Designing a nanobody against immunity protein 53

The target was immunity protein 53 of a polymorphic toxin system from Hymenobacteraceae, possibly just one domain of it.

Target sequence: MSDVKERIVKQGFWFYGGSIKKGVMIKAINYDFWYETEKEEGLDMEGEVPKLNENGEMYMITWTDATFNENESFKVGNLDLESTVNLAESVVGKINWIK

The binder was a nanobody (VHH) of 115 residues.

Starting sequence: QVQLQESGGGLVQAGGSLRLSCAASGSDVSRGVTTWYRQAPGKQREWVATMLPGGNKFYASSVEGRFTLSRDNAKNTVYLQMNSLKPEDTAVYYCNLYRKFNDYWGQGTQVTVSS

Folding the sequences together gives this model.
């Protein structure tokens, strides 16, 4: 993927167990993360194609520490921003979005 | 095609323990986000715990320290170990798998904690 494009579209804070501050980012990316990861791992991709929205993008949730430092190798997301925000909140509960 | 089956619910006295299982077919639980929810009669569905594909785990504050997630990849199964159970833990427990833009749900398993 020589033309990878990513941009942060939302970021926020949440508290694990009510007390441990964590971060989260949502990025717009121009590739289907699940498709590309499985292809790179050599899985059988017969019949699969990348899933992207009409703008050629998906939204990817990146779980971070409170300084927005990424320490997860696997990410999740959806094809539109509202659905991706809802997904993030369904995983960790209330998120205090700053952007 | 993707199917989830919860099991391990039952009747238990307060202070007791149960282990719930969520067995999946048609999709690899280690490559998705697995979440337990619960719903008591007349109440909204409540988030309980989530395991990310990398093994990171998050718990609702009401269950942290009492409930523990684990996964057996060979059996394609996620477990919820519930210790020190309280009557307020009484609910139908649902397993959810989110992978490749889709949610999959089991039918639920009843947990009843008597005082």
């Amino acid at each position: 993927m020589s033309d990878v494009k990513e941009r942060i579209v939302k970021q926020g804070f949440w508290f694990y167990g009510g007390s441990i501050k964590k971060g989260v980012m949502i990025k717009a990316i121009n590739y289907d993360f699940w498709y590309e990861t499985e292809k790179e791992e050599g899985l059988d991709m017969e019949g699969e194609v990348p899933k992207l929205n009409e703008n050629g993008e998906m939204y990817m949730i990146t779980w971070t520490d409170a300084t927005f430092n990424e320490n997860e190798s696997f990410k999740v997301g959806n094809l539109d921003l509202e659905s991706t925000v809802n997904l993030a909140e369904s995983v960790v509960g209330k998120i205090n979005w700053i952007k | 095609q993707v199917q989830l089956q919860e099991s391990g619910g039952g009747l238990v006295q307060a202070g007791g323990s149960l282990r719930l299982s969520c067995a999946a077919s048609g999709s690899d639980v280690s490559r998705g986000v697995t979440t337990w929810y619960r719903q008591a009669p007349g109440k909204q569905r409540e988030w309980v715990a989530t395991m990310l594909p990398g093994g990171n785990k998050f718990y609702a504050s009401s269950v942290e320290g009492r409930f523990t997630l684990s996964r057996d990849n060979a059996k394609n199964t996620v477990y919820l170990q519930m210790n020190s159970l309280k009557p307020e833990d009484t609910a139908v427990y649902y397993c959810n798998l989110y992978r490749k833009f889709n949610d999959y749900w089991g039918q639920g398993t009843q947990v009843t904690v008597s005082s």

The site spanned helices (including target Trp34, Glu38, Glu41 and Val91), strands (Trp14, Tyr16, Met58, Trp63) and loops (including Glu72, Phe74 and Leu79). The starting binder met it with all three CDR loops and part of its framework.

All structures here were computed, and every verdict rests on a predicted interface score, not a measured affinity. Each step applied mutations to the working design, the best binder up to that point, and was compared with it. Numbering runs sequentially along each chain, not by an antibody scheme.

1. R31G + Y98W was inferior to the starting design by the score. In CDR1, binder Arg31 had formed a salt bridge with target Glu41 and rested on Leu43. In CDR3, Tyr98 had packed against target Trp34 and Leu87 and hydrogen-bonded to the Gly77 backbone. Glycine cannot form a salt bridge, and tryptophan is bulkier than tyrosine and lacks its hydroxyl. The variant could not be placed reliably on the target, and either mutation might have been responsible.

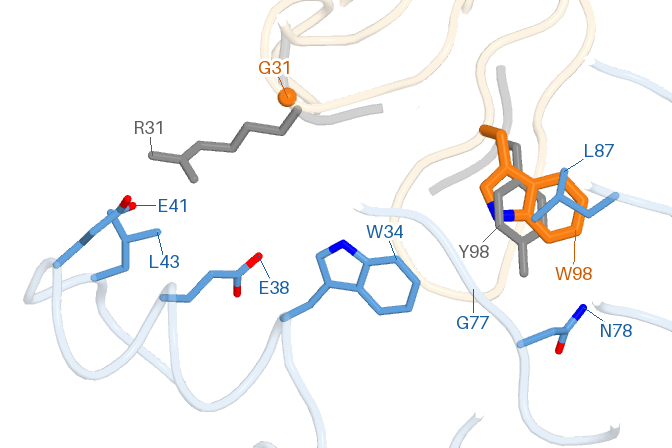
R31G + Y98W near target Trp34, Glu41, Gly77 and Leu87, with old side chains in gray, new ones in orange and target residues in blue. Each close-up shows one of several predicted models, with close polar atoms joined by dashes; some don't hold up in repeat predictions, and the text doesn't count them.

2. G32A + P53G brought a predicted gain and became the working design. Binder Gly32 in CDR1 had made no lasting contact, while Pro53 in CDR2 had packed on target Phe74. Both new residues only grazed that ring. Elsewhere, binder Leu52 gained packing on target Glu72, and Phe58 on Val91 and Val92, although Trp47 lost its hydrogen bond to the Val91 backbone and Phe101 its contact with Gly77. Removing the rigid proline may have let CDR2 settle differently, but neither mutation was tested alone.

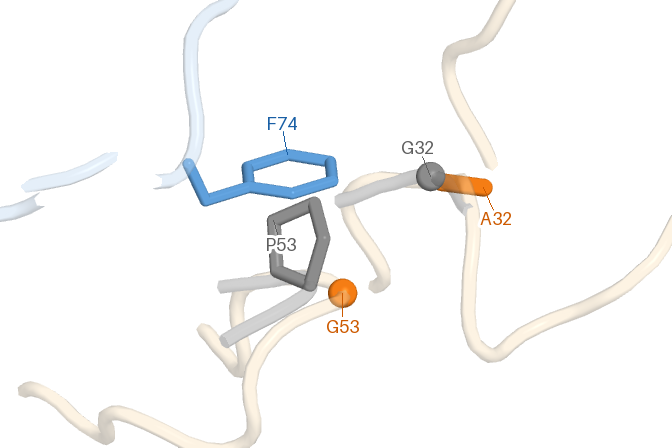
G32A + P53G beside target Phe74.

3. A32S + G54E underperformed in silico. Binder Ser32 brushed target Phe74 much as alanine had. Glu54 in CDR2 went further than glycine, packing on Phe74 and hydrogen-bonding to its backbone, while binder Leu52 lost contact with target Glu72. An added negative charge near this acidic surface may have cost more than the new contacts returned.

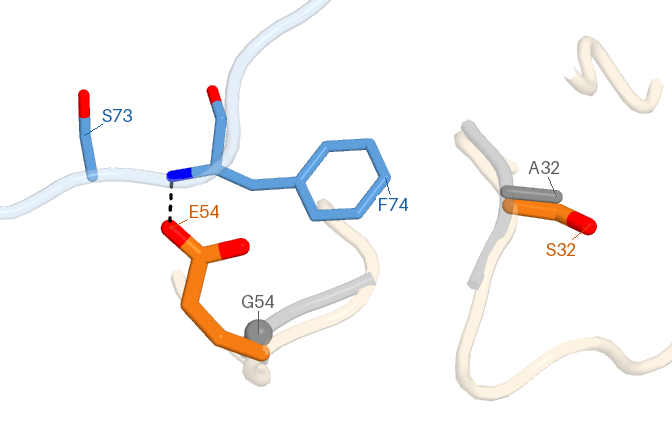
A32S + G54E with target Ser73 and Phe74.

4. With R31L + Y98L came a predicted loss. Binder Leu31 gave up the salt bridge to target Glu41 and merely skimmed Phe74. Leu98 kept the packing on target Leu87, but lost tyrosine's contact with Trp34 and its hydrogen bonds to the Gly77 backbone and Asn78. Binder Val33 also came away from target Val76. Leucine cannot replace polar side-chain interactions, which plausibly mattered at one or both positions.

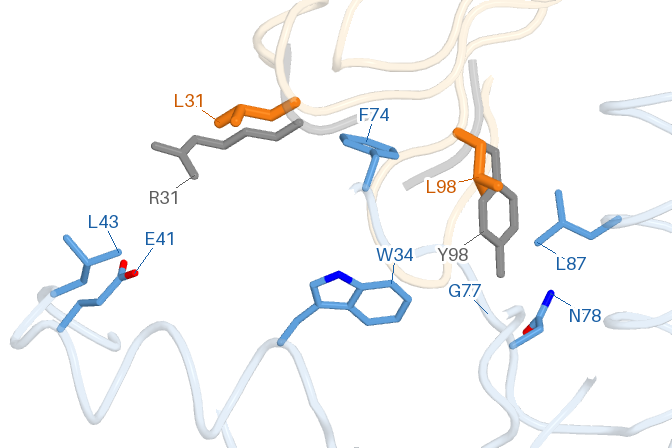
R31L + Y98L with target Trp34, Glu41, Phe74, Gly77, Asn78 and Leu87.

5. R31K + V33L was about level with the working design by the score and was not kept. Binder Lys31, positive like arginine, preserved the salt bridge to target Glu41. In CDR1, Leu33 extended valine's packing on target Val76 to Phe74 and Val91. Framework residues gained contacts with target Tyr16, Gly17 and Val91, while binder Phe58 lost Val91. The extra contacts brought no net benefit.

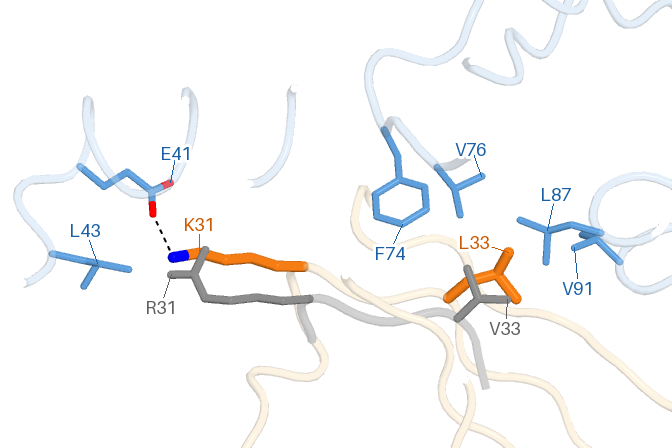
R31K + V33L with target Glu41, Phe74, Val76 and Val91.

6. A32L proved inferior by the score. Alanine had lightly touched target Phe74, whereas leucine found no stable partner. Its neighbor Arg31 lost the salt bridge to target Glu41, and binder Leu52 lost its packing on Glu72 and Phe74. The larger side chain seemed to disturb the surrounding loops while adding nothing itself.

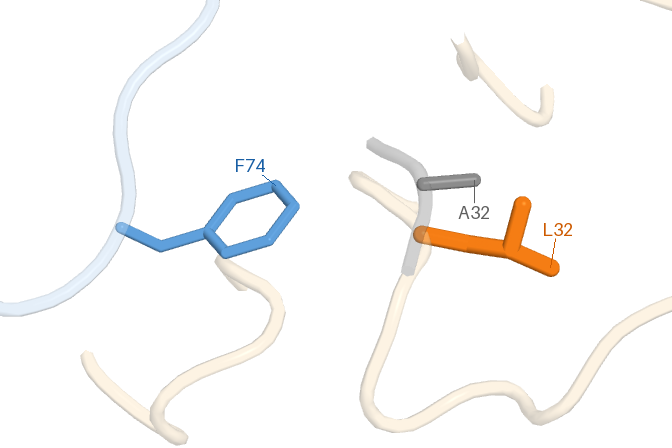
A32L next to target Phe74.

7. L52R caused a large predicted loss. Binder Leu52 in CDR2 had lain against target Glu72, Phe74 and Val91. The binder now shifted, with Arg52 packing on target Thr37 and forming a salt bridge with Glu41, while Tyr98 lost its hydrogen bond to target Asn78. A long, charged side chain apparently suited leucine's largely nonpolar spot poorly, and the new salt bridge did not compensate.

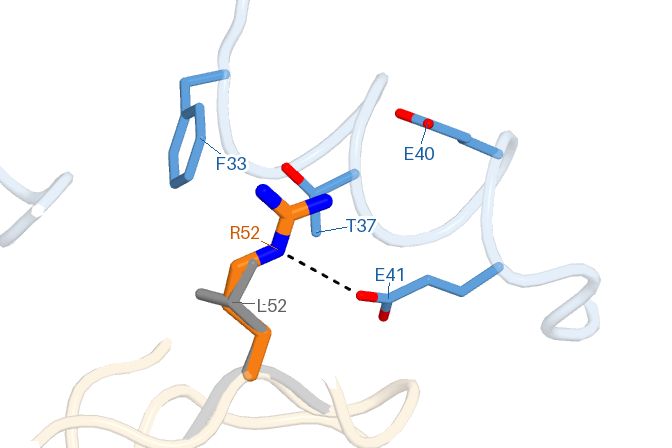
L52R with target Phe33, Thr37, Glu40 and Glu41, the old binder laid onto the new pose.

8. V33L alone made no clear difference in silico, so valine stayed. Leucine retained the packing on target Val76 and also reached Val91. Together with step 5, this suggested that the position tolerated a slightly larger aliphatic side chain without rewarding it.

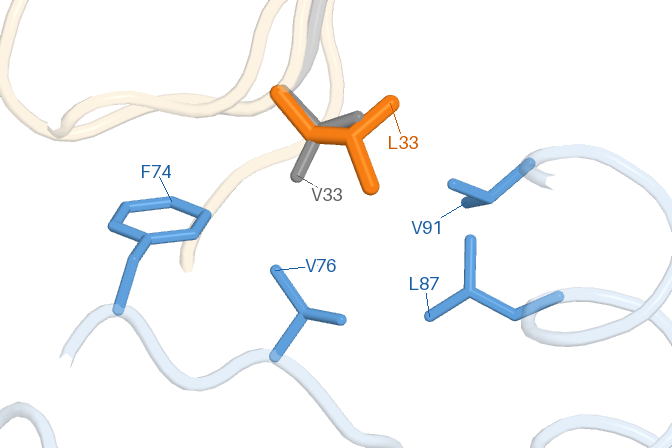
V33L among target Phe74, Val76, Leu87 and Val91.

9. R31S + F101G underperformed severely in silico. Binder Phe101 in CDR3 had nestled among target Asp32, Trp34, Lys51, Met58, Asn78 and Leu79. Glycine removed that whole ring, serine removed the charge that had paired with target Glu41, and no trustworthy binding arrangement emerged. Losing so well surrounded a ring was a likely cause, though the pair could not establish it.

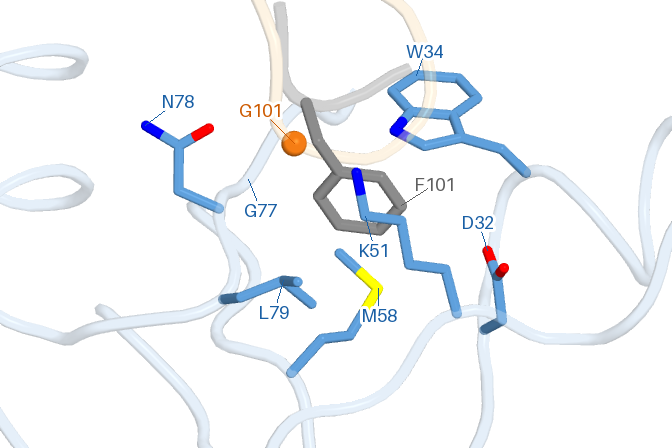
F101G with target Asp32, Trp34, Lys51, Met58, Asn78 and Leu79.

10. R31Q + L52I resulted in a predicted loss. Binder Gln31, polar but neutral, lost the salt bridge to target Glu41 and only brushed Trp34 and Phe74. Ile52, branched closer to the backbone than leucine, kept target Glu72 and Phe74 but not Val91. Binder Val33 gained packing on Phe74. The missing charge, the altered shape or both could explain the result.

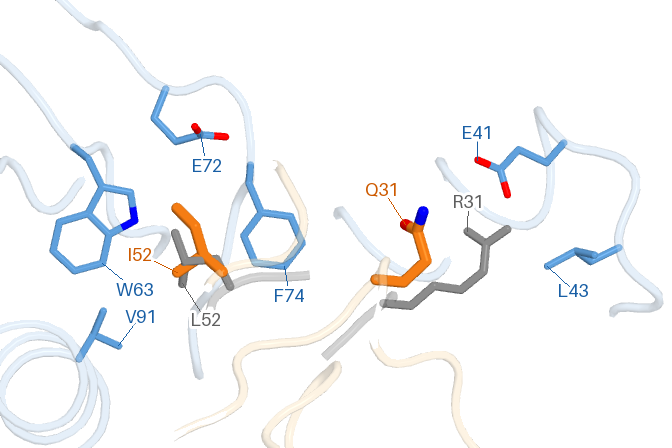
R31Q + L52I with target Glu41, Glu72, Phe74 and Val91.

11. By the score, R31K + G53F was far inferior. Binder Arg31 had paired with target Glu41 and Gly53 had just reached Phe74, but the variant's position was too uncertain for contacts to be assigned. Since Lys31 had been tolerated in step 5, suspicion fell on Phe53, whose ring may have found no room between CDR2 and the target.

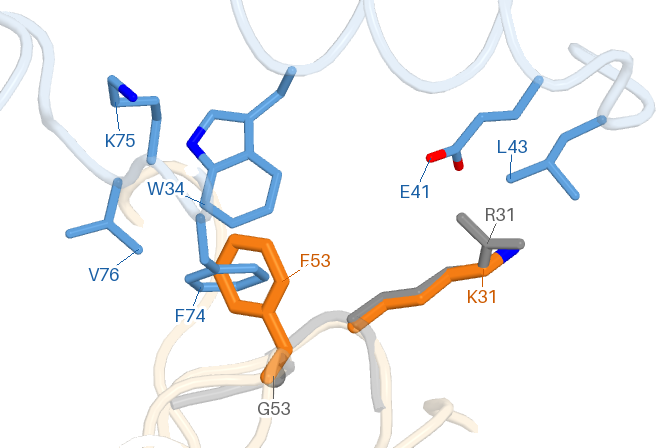
R31K + G53F, laid onto the earlier design's pose, with target Trp34, Glu41, Phe74 and Val76.

12. F58V + F101V led to a large predicted loss. Binder Phe58 in CDR2 had covered target Trp14, Tyr16, Val91 and Val92, while Phe101 had filled the pocket around Trp34, Met58 and Leu79. With valine at both positions, the complex could not be modelled dependably. Valine is hydrophobic too, so the rings' size and flat shape probably mattered at one or both sites.

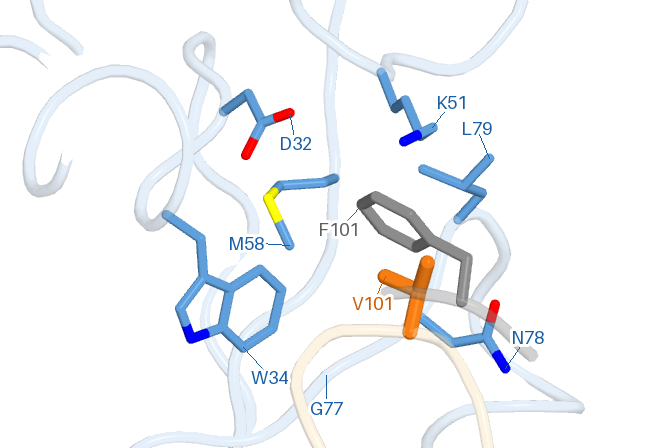
F101V with target Asp32, Trp34, Lys51, Met58, Asn78 and Leu79.

13. G53L underperformed the working design in silico. Glycine had sat at the edge of target Phe74, whereas leucine packed on Trp34 as the binder moved. Binder Leu52 lost target Glu72 and Phe58 lost Val91, both contacts gained in step 2. In line with step 11, bulk at position 53 appeared to push CDR2 out of place.

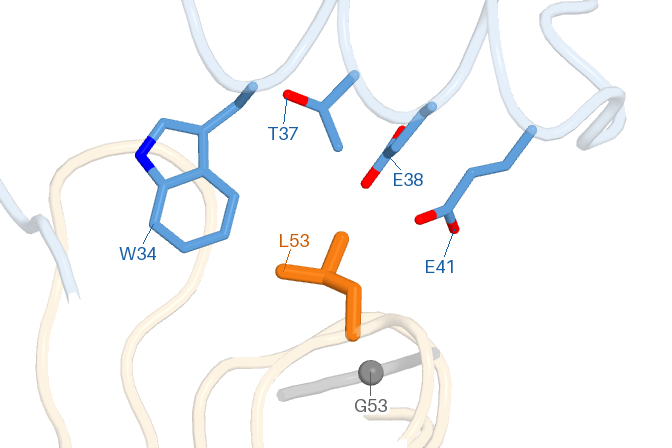
G53L with target Trp34, Thr37, Glu38 and Glu41, the old binder laid onto the new pose.

14. F58W outperformed the working design by a wide margin in silico and replaced it. Tryptophan kept phenylalanine's packing on target Trp14, Tyr16, Val91 and Val92 and also reached Trp63. Binder Val33 gained target Phe74, and framework Tyr37 and Trp47 hydrogen-bonded to the backbones of target Ser90 and Val91, respectively. The larger indole ring probably covered this aromatic, nonpolar patch more fully and helped seat the framework against the helix.

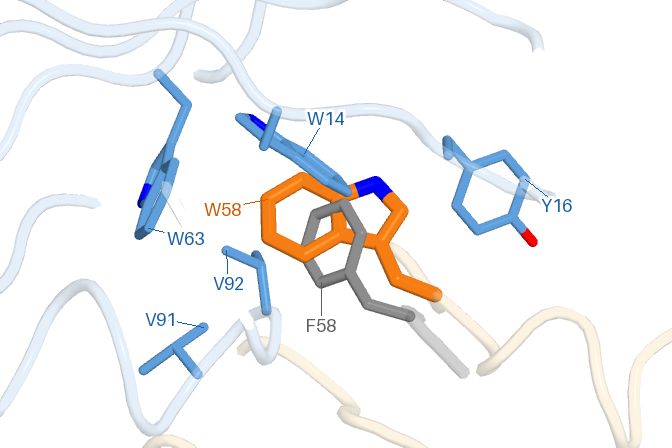
F58W with target Trp14, Tyr16, Trp63, Val91 and Val92.

15. For W58N + Y98G, the predicted loss was large. Small, polar Asn58 kept no persistent contact with the patch that tryptophan had covered. Binder Gly98 only grazed target Trp34, lacking tyrosine's packing on Leu87 and its hydrogen bonds to Gly77 and Asn78. The binder adopted a different orientation, as might be expected when anchors in separate loops go at once.

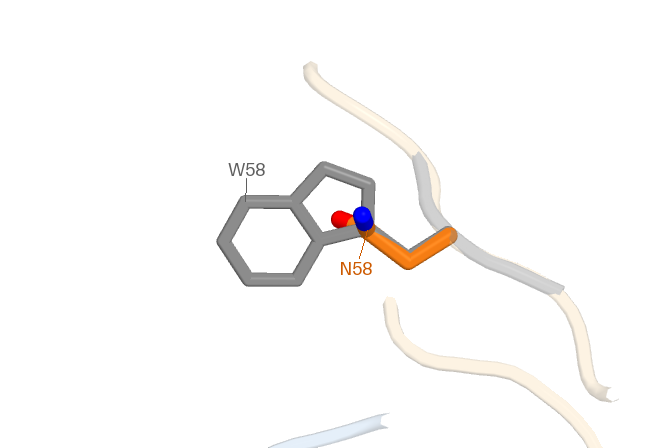
W58N, with the old binder laid onto the new pose and no target residue close enough to be drawn.

16. F101L alone was far inferior by the score. Leucine held on to target Leu79 but lost Asp32, Trp34, Lys51, Met58 and Asn78. The binder shifted: Val33 left target Phe74, Leu52 left Glu72, and Thr50 lost its hydrogen bond to the Val91 backbone. This isolated the position also changed in steps 9 and 12. The pocket seemed to need a broad aromatic ring, which in turn steadied distant parts of the interface.

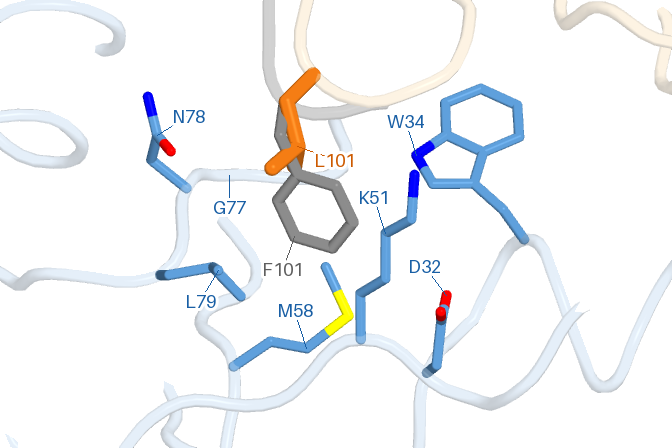
F101L with target Asp32, Trp34, Lys51, Met58, Asn78 and Leu79.

17. N56A + D103S was superior by the score and was carried forward. In CDR2, binder Asn56 had hydrogen-bonded to target Glu72, which alanine only just touched. Position 103 in CDR3 had no regular target contact as either aspartate or serine. The contacts did not explain the gain. Removing a negative charge may have helped against an acidic site, but the two mutations were not separated.

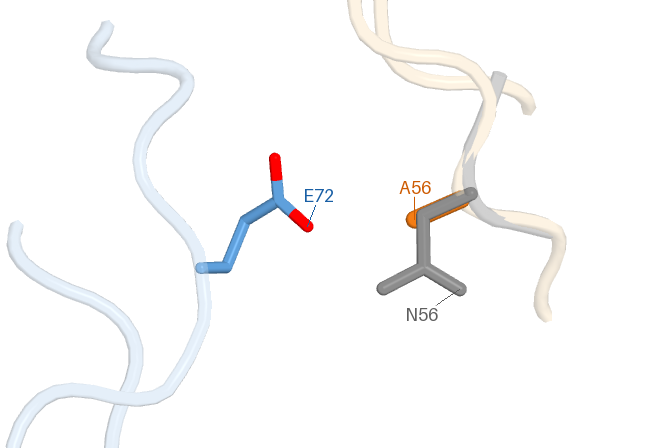
N56A beside target Glu72.

The best design overall combined G32A + P53G + N56A + F58W + D103S. It was far superior to the start by the score, and its interface was predicted with confidence.

Final sequence: QVQLQESGGGLVQAGGSLRLSCAASGSDVSRAVTTWYRQAPGKQREWVATMLGGGAKWYASSVEGRFTLSRDNAKNTVYLQMNSLKPEDTAVYYCNLYRKFNSYWGQGTQVTVSS

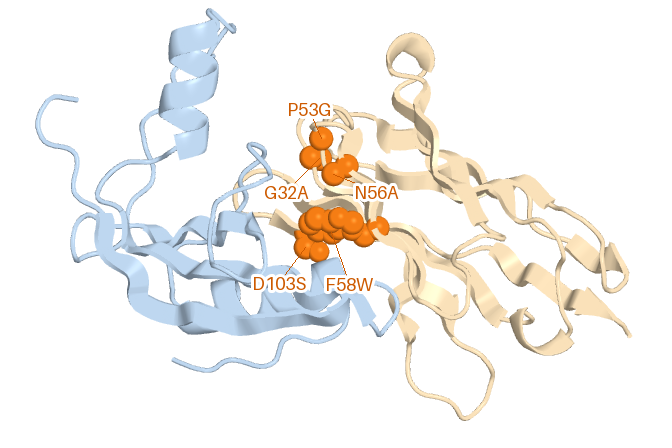
The whole final complex, with the target in pale blue, the binder in pale orange and side chains that differ from the start as orange spheres.

For this target, the predictions favored aromatic anchors in CDR2 and CDR3: tryptophan at binder position 58, over target Trp14, Tyr16, Trp63, Val91 and Val92, and phenylalanine at 101, in the pocket around Trp34, Met58 and Leu79. Single mutations supported both. Tyrosine at 98 offered packing and hydrogen bonding together, though it was only ever replaced alongside another residue.

Around these anchors, the predictions favored leucine at binder position 52, valine or leucine at 33, and small residues at 32 and 53. They also leaned toward arginine or lysine at 31, facing target Glu41, again on the evidence of paired mutations. Binder Arg99 and Lys100 formed salt bridges with target Glu38, and Lys100 also with Glu48, while Tyr37, Trp47 and Thr50 hydrogen-bonded to the target backbone at Ser90 or Val91. None of these was mutated, so their importance remained untested.

The changes to avoid, by these predictions, were shrinking the aromatic anchors, adding bulk at 32 or 53, placing arginine at 52 and, less certainly, removing the positive charge at 31 or adding a negative one at 54.